A minibinder for a universal stress protein from Calditrichota

We start with a 70-residue minibinder that lays its second helix against the target and runs its second strand alongside one of the target's own.

Starting design: MSRINFNFSALSPEEREAIKADPESIDFEALDATAPPDEDDPLWIAFMELLEALRRGIFDDDDDFELVTQ

The target is a universal stress protein from Calditrichota, or possibly one domain of it: MFKKVVIAADGSSTSLKAAEKAIGIARQFSAKLKVVVVIDQRVFFIPHDYLPESSGYFKVLEELRAGAERILENIQKVAEKEGLSDIEVEIREGSVVDEIVAAAKKFRADLLIIGAVGKTGAERGVLGSTAQALTTQSPCSLLIVKK

Here is the predicted structure of the unmutated complex.
Amino acid sequence: MFKKVVIAADGSSTSLKAAEKAIGIARQFSAKLKVVVVIDQRVFFIPHDYLPESSGYFKVLEELRAGAERILENIQKVAEKEGLSDIEVEIREGSVVDEIVAAAKKFRADLLIIGAVGKTGAERGVLGSTAQALTTQSPCSLLIVKK
Amino acid sequence: MSRINFNFSALSPEEREAIKADPESIDFEALDATAPPDEDDPLWIAFMELLEALRRGIFDDDDDFELVTQ
Repeated sequence: MFKKVVIAADGSSTSLKAAEKAIGIARQFSAKLKVVVVIDQRVFFIPHDYLPESSGYFKVLEELRAGAERILENIQKVAEKEGLSDIEVEIREGSVVDEIVAAAKKFRADLLIIGAVGKTGAERGVLGSTAQALTTQSPCSLLIVKK
Repeated sequence: MSRINFNFSALSPEEREAIKADPESIDFEALDATAPPDEDDPLWIAFMELLEALRRGIFDDDDDFELVTQ
């Protein structure tokens, strides 16, 4: 029986579908659900002198964080609509795979759920780099949602 | 590493209805080339829990997913 579920979301259609399945599983098993969004650390590699104005770098950071917050809010609304009250949310920054693994370990998850492809999704039938890495690095059972 | 591909969308409508009525009737030889685990294997336990989710209507008929355990 699943008791603690982590869903890693990036706002893609496949990750949203994966989040909906995670909510359903958490309701069925009365599991605790944690939603994790990771801001990829490589976005901090943009040189300031490349941007037209000195505040452009901070605007990119604000937009990335606002986007992550919108992803969490949307998933929280779906969970509330489905009657799931035991939900945690977290935004992490860093290496995407490492932060997902760290979040799952810290939460002591027994199931990790992700979409097969992310926002830069490849053609159907090819796992995105995050899903592929997690097949060997996940600390617990991994459910990959492929549509 | 152990792995089960659950290709529910590849099953016929009749096979889908049979699994929904009795999840334990599923043909495990059709799921993955890996030999079935014993009853205590984490992959087997996780898969049986996902089949219960299917019986309760959490998964759609055309869902496609993969379950991986370490």

The binder's helix rests on target Met1, Phe2, Gln28 and Phe29. The loop that follows meets target Lys17 and Lys21, and the strand makes backbone hydrogen bonds with target Leu142, Ile144 and Lys146. All structures and outcomes here are computed, and none is measured. Each candidate carries substitutions in the binder and is compared with the baseline, the best design so far.

1. On this prediction, E49I with A53H would make binding much weaker. In the baseline helix, Glu49 hydrogen-bonds to the backbone of target Met1 and Phe2, while Ala53 grazes target Phe29. The candidate cannot be placed reliably. Lost hydrogen bonding or a crowded histidine could be responsible, and we cannot separate the two.

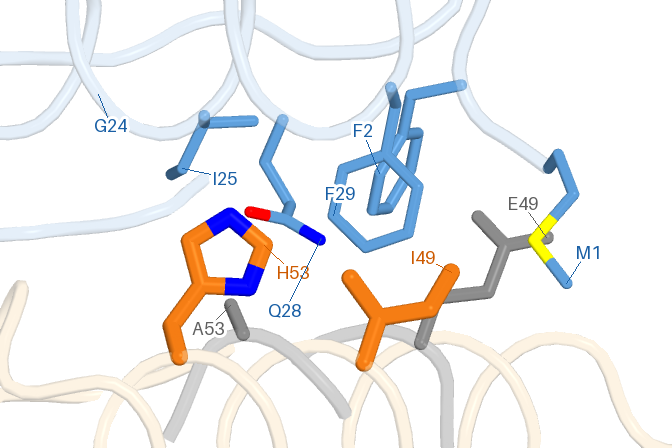
E49I and A53H near target Met1, Phe2 and Phe29, with old side chains gray, new ones orange and target residues blue. Only one of the repeated predictions is pictured each time, with dashes for its possible hydrogen bonds; the text goes by what most predictions agree on, which may be fewer bonds.

2. Swapping in A46E is expected to leave a weaker binder. Like alanine, glutamate at this helix position touches target Phe2, and it adds a hydrogen bond to target Ser141. But binder Glu49 loses its hold on Phe2, and binder Thr69 leaves Ser141. The new bond seems not to repay the disturbance.

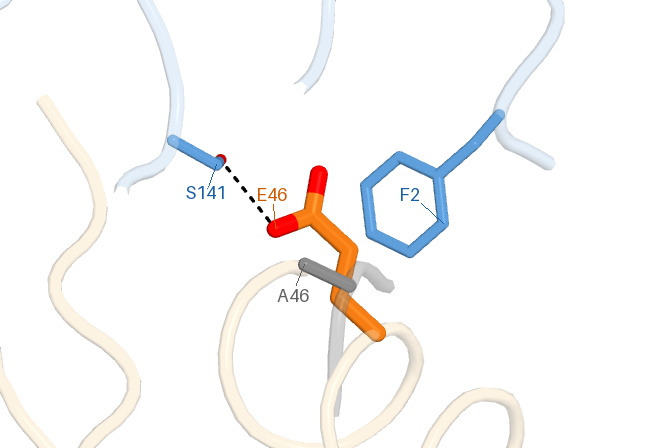
A46E with target Phe2 and Ser141.

3. What happens with Q70S is that predicted binding goes down. Gln70, the binder's last residue, hydrogen-bonds to the backbone of target Thr135. Serine makes no lasting contact, presumably because it is too short. Farther off, binder Asp60 loses its salt bridge to target Lys21.

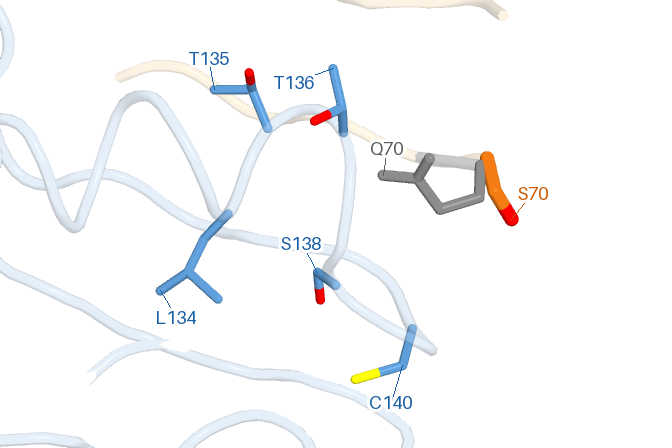
Q70S near target Thr135, Thr136 and Ser138.

4. The computed effect of E66K on binding is strongly negative. Glu66, in the binder's strand, pairs its backbone with target Ile144 and forms a salt bridge with target Lys146. With lysine, no trustworthy pose emerges. Setting one positive charge beside another is a likely cause.

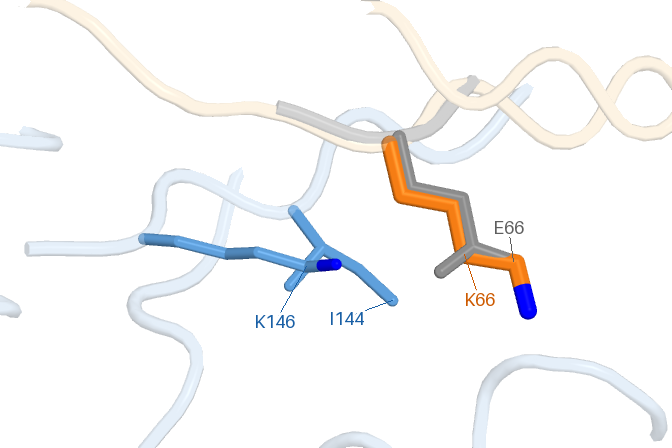
E66K with target Ile144 and Lys146.

5. D64Y would, in the model, make binding far weaker. Asp64 begins the binder's strand, lying against target Lys146 and bonding to it backbone to backbone. The tyrosine candidate has no dependable pose, so we can only suspect that the ring is too bulky.

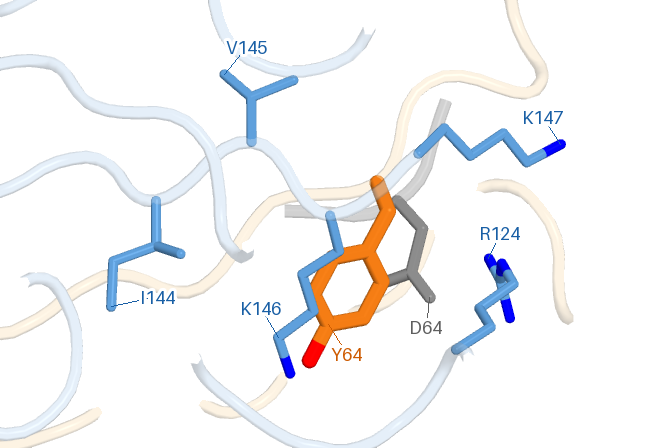
D64Y, laid onto the earlier design's pose, near target Arg124, Lys146 and Lys147.

6. Introducing E49L and D62S leaves a weaker binder, by prediction. Leu49 still covers target Met1, Phe2 and Phe29, but its hydrocarbon side chain cannot make glutamate's hydrogen bonds. In the loop, Ser62 gives up aspartate's salt bridge to target Lys147. Either loss could matter.

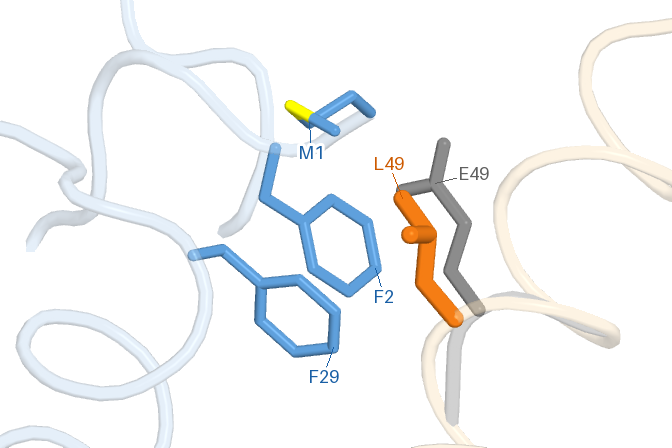
E49L with target Met1, Phe2 and Phe29.

7. With L67R, modelled binding drops sharply. Leu67 sits in the binder's strand and only brushes target Ser141 and Leu142, yet arginine leaves the complex without a reliable pose. Such light contacts do not explain that. Perhaps leucine supports the binder's own fold.

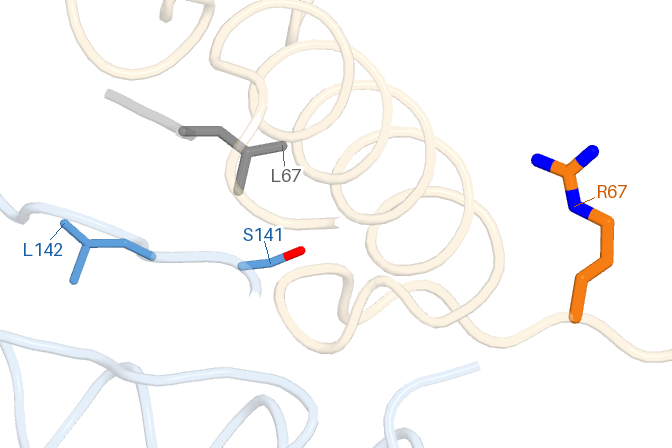
L67R, laid onto the earlier design's pose, with target Ser141 and Leu142.

8. The predicted effect of F65Y with E66D is negative. In the baseline strand, Phe65 lies on target Leu143 and Glu66 reaches target Lys146. The candidate's placement is uncertain. A hydroxyl may be unwelcome in a hydrophobic spot, or the shorter acid may fit poorly.

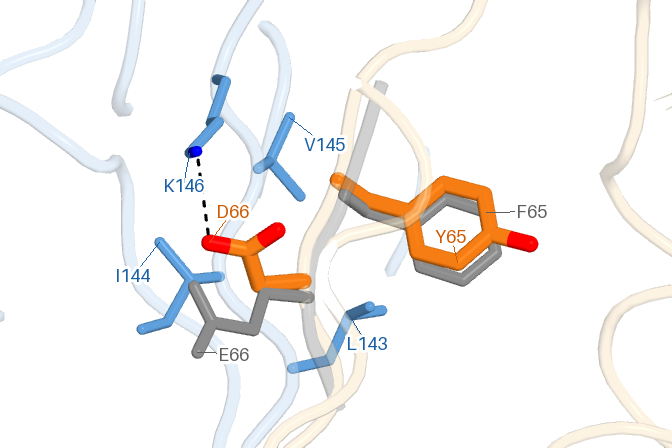
F65Y and E66D near target Leu143, Ile144 and Lys146.

9. On this prediction, D62L would weaken binding. The salt bridge to target Lys147 goes, and leucine finds no steady partner. Binder Asp60 and Asp63 also lose their bridges to target Lys21. Some new packing appears nearby, but apparently too little to make up for the loop's lost charge pairs.

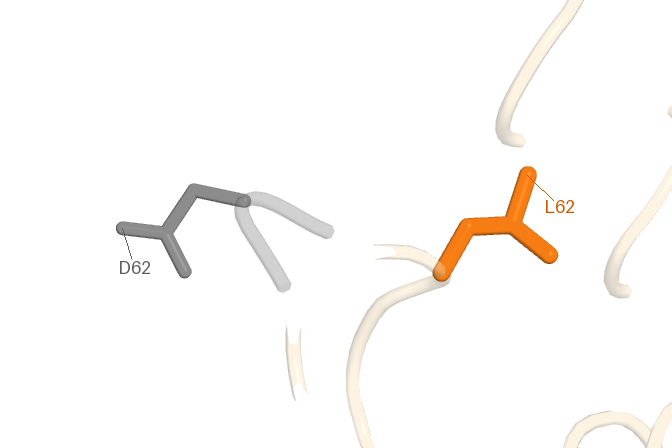
D62L, with the old binder laid onto the new pose and no target residue close enough to draw.

10. Swapping in D64A is predicted to give a much stronger binder. Alanine keeps the backbone bond to target Lys146, though it no longer packs against that residue. No new contact accounts for the gain. Remembering tyrosine, we might infer that a small side chain lets the strands settle together. This candidate becomes the baseline.

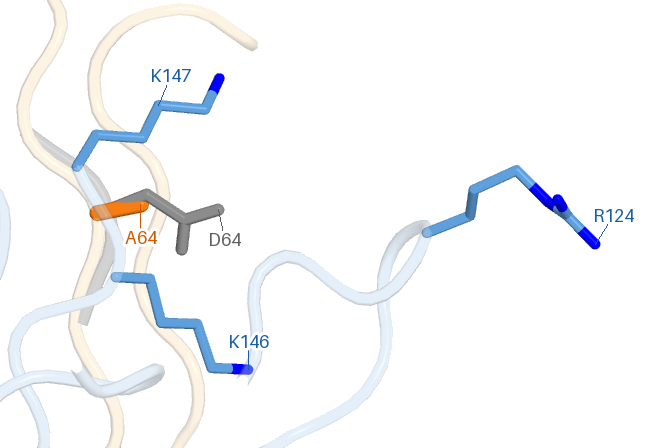
D64A with target Arg124, Lys146 and Lys147.

11. With I58V, computed binding goes up. Valine keeps this loop position's backbone hydrogen bond to target Lys21 and its packing on Lys21, Gly24 and Gln28. It also touches target Ile25, a contact isoleucine makes in the starting design but lacks in the baseline. The smaller group may sit more snugly against the target helix. We carry I58V forward with D64A.

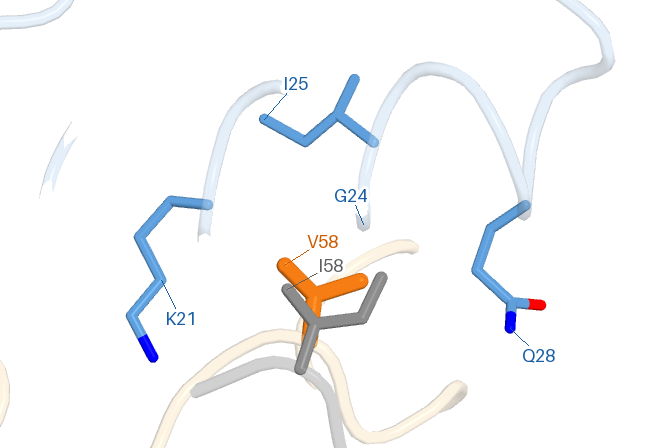
I58V with target Lys21, Gly24, Ile25 and Gln28.

12. The expected effect of E49G on binding is heavily negative. In this baseline, Glu49 packs against target Met1 and Phe2, whereas glycine hardly reaches them. Binder Val58 and Val68 lose some packing too. Removing the side chain probably uncovers the patch, and glycine may also loosen the helix.

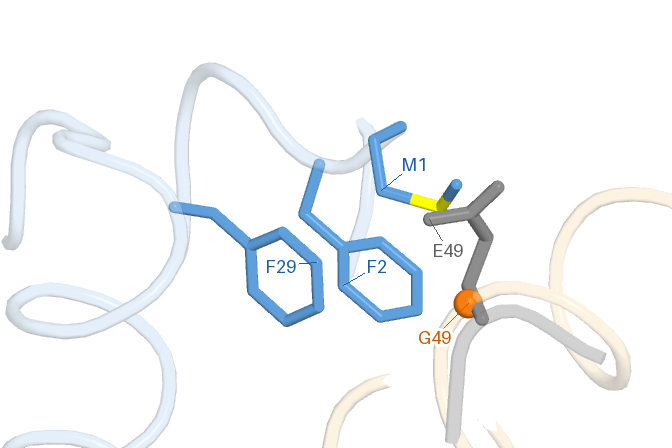
E49G with target Met1, Phe2 and Phe29.

13. E66V would make binding much weaker, the prediction says. Valine retains the backbone bond and packing with target Ile144 but cannot form the salt bridge to target Lys146. Binder Val68 also slips off target Leu142. A short side chain seems to offer nothing in exchange for the lost charge.

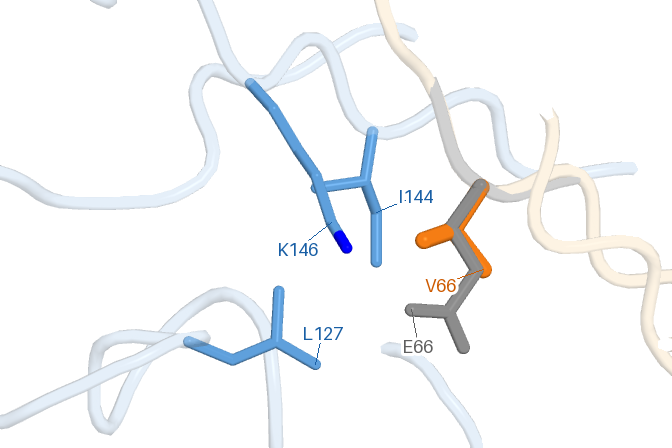
E66V with target Leu127, Ile144 and Lys146.

14. Putting in D63W leaves about as good a binder, as modelled. In the loop, Asp63's salt bridge to target Lys21 gives way to tryptophan packing on Lys21 and target Val145. Binder Asp62 gains a backbone hydrogen bond to Lys21 while Val58 loses one. The trades appear to cancel, and the baseline keeps aspartate.

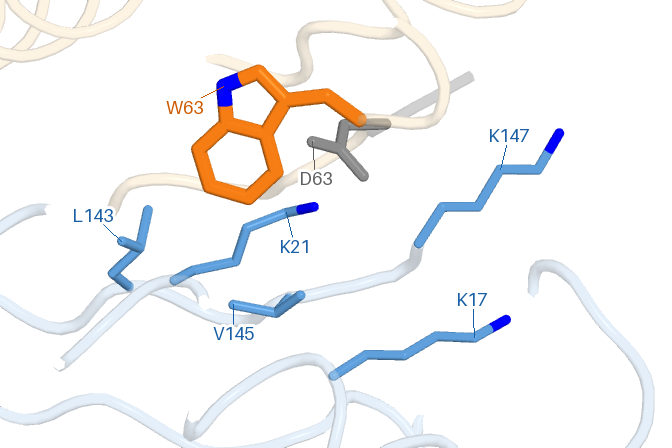
D63W near target Lys21, Val145 and Lys147.

15. With A64L, predicted binding falls steeply. Leucine preserves the backbone bond to target Lys146 and adds packing on target Lys147, but binder Val58 loses packing on target Lys21, and Val68 on target Leu142. Bulk here may push the strand out of position, which fits both tyrosine and alanine.

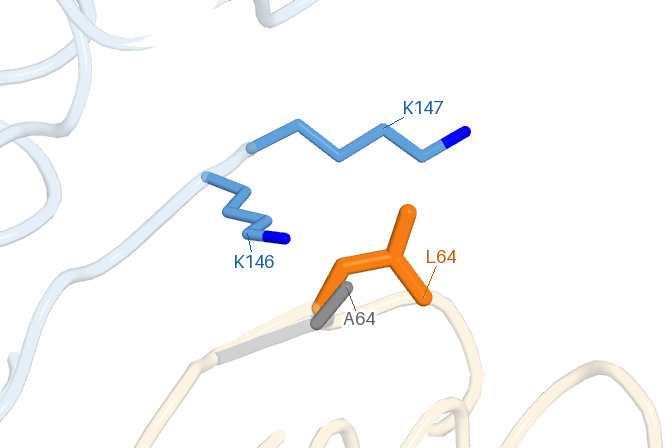
A64L with target Lys146 and Lys147.

16. Together, E49G and Q70N have a large negative effect on computed binding. Gly49 again scarcely meets target Met1 and Phe2, and the shorter Asn70 misses glutamine's hydrogen bond to target Thr135. Since E49G alone already brings a large drop, we cannot say what Q70N adds.

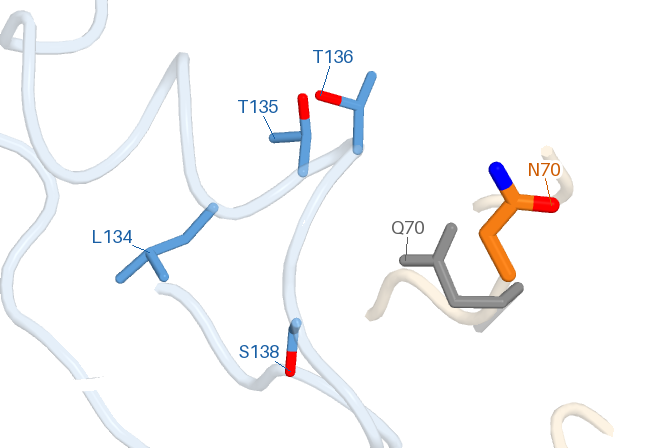
Q70N near target Thr135, Thr136 and Ser138.

17. On this prediction, S12T with A46E would make binding far weaker. Loop position 12 stays clear of the target with either residue. Glu46 once more bonds to target Ser141 while binder Glu49 leaves target Phe2, and binder Arg56 loses a hydrogen bond to target Gln28. This echoes A46E alone, though threonine may contribute.

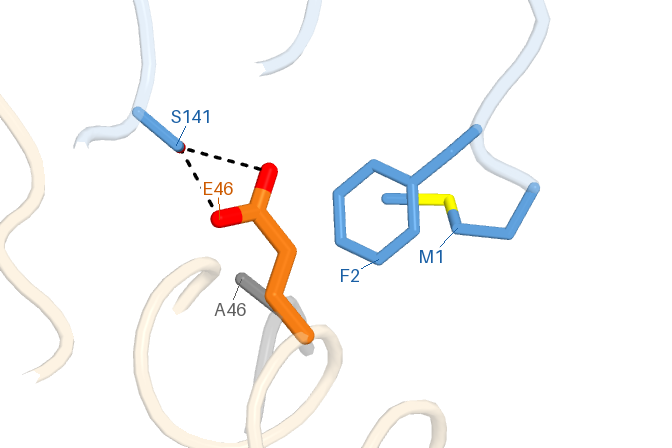
A46E with target Met1, Phe2 and Ser141.

18. Swapping in R56V and L67S is expected to leave a much weaker binder. From the helix, Arg56 lies across target Gln28 and Phe29 and bonds to Gln28's backbone, which a valine side chain cannot do. Leu67 just skims target Leu142. No convincing pose is found, and either substitution could be the cause.

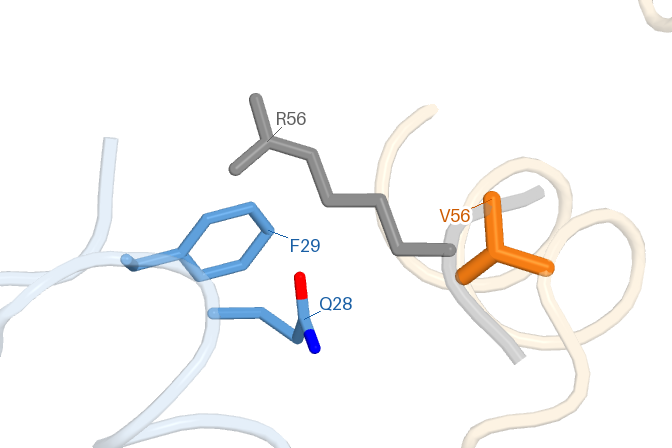
R56V, laid onto the earlier design's pose, with target Gln28 and Phe29.

19. With L54F and E66I, predicted binding rises. Helix position 54 has no steady target contact before or after. Ile66 gives up the salt bridge but keeps the backbone bond to target Ile144, and packs on target Leu127, Ile144 and Lys146. Its extra carbon may supply the reach valine lacks, although Phe54 could be helping from within the binder. Both substitutions join the baseline.

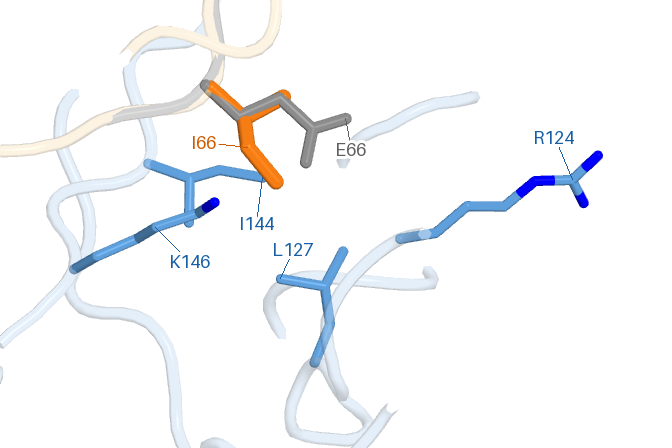
E66I with target Arg124, Leu127, Ile144 and Lys146.

The best design overall therefore carries L54F, I58V, D64A and E66I. It is predicted to bind far better than the starting design, and its interface is modelled with confidence.

Final design: MSRINFNFSALSPEEREAIKADPESIDFEALDATAPPDEDDPLWIAFMELLEAFRRGVFDDDDAFILVTQ

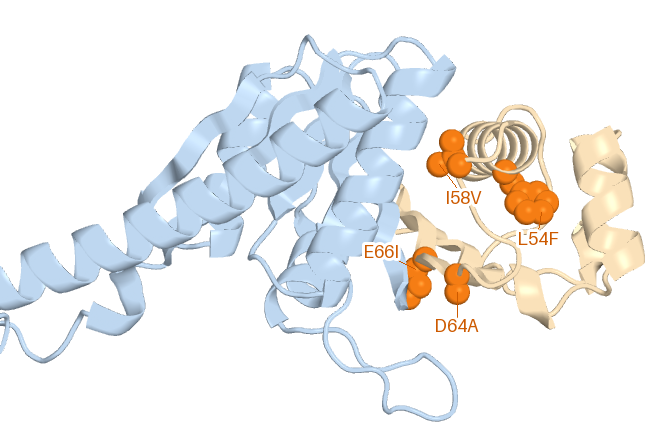
The final complex, with the target pale blue, the binder pale orange and side chains that differ from the start as orange spheres.

So what does this target want? The predictions favor a binder strand that pairs with target Leu142, Ile144 and Lys146 through positions 68, 66 and 64. Position 64 does best with a small alanine, and poorly with leucine or tyrosine. Position 66 suits either glutamate facing target Lys146 or, at least alongside Phe54, isoleucine reaching target Leu127. Lysine and valine are disfavored there. Binder Phe65 covers target Leu143, leucine is the safer choice at 67, and Gln70 has the length to bond to target Thr135.

Along the binder's helix, the predictions favor covering target Met1, Phe2 and Phe29, with alanine rather than glutamate at 46 and glutamate rather than glycine at 49. Binder Leu50, Ala53 and Arg56 help complete that surface. In the loop, they favor a compact valine at 58 against target Gly24 and Ile25, and acidic residues near the target's lysines, although position 63 tolerates tryptophan. Above all, they argue against crowding the strand, bringing positive charge onto it, or adding one contact at the expense of its neighbors.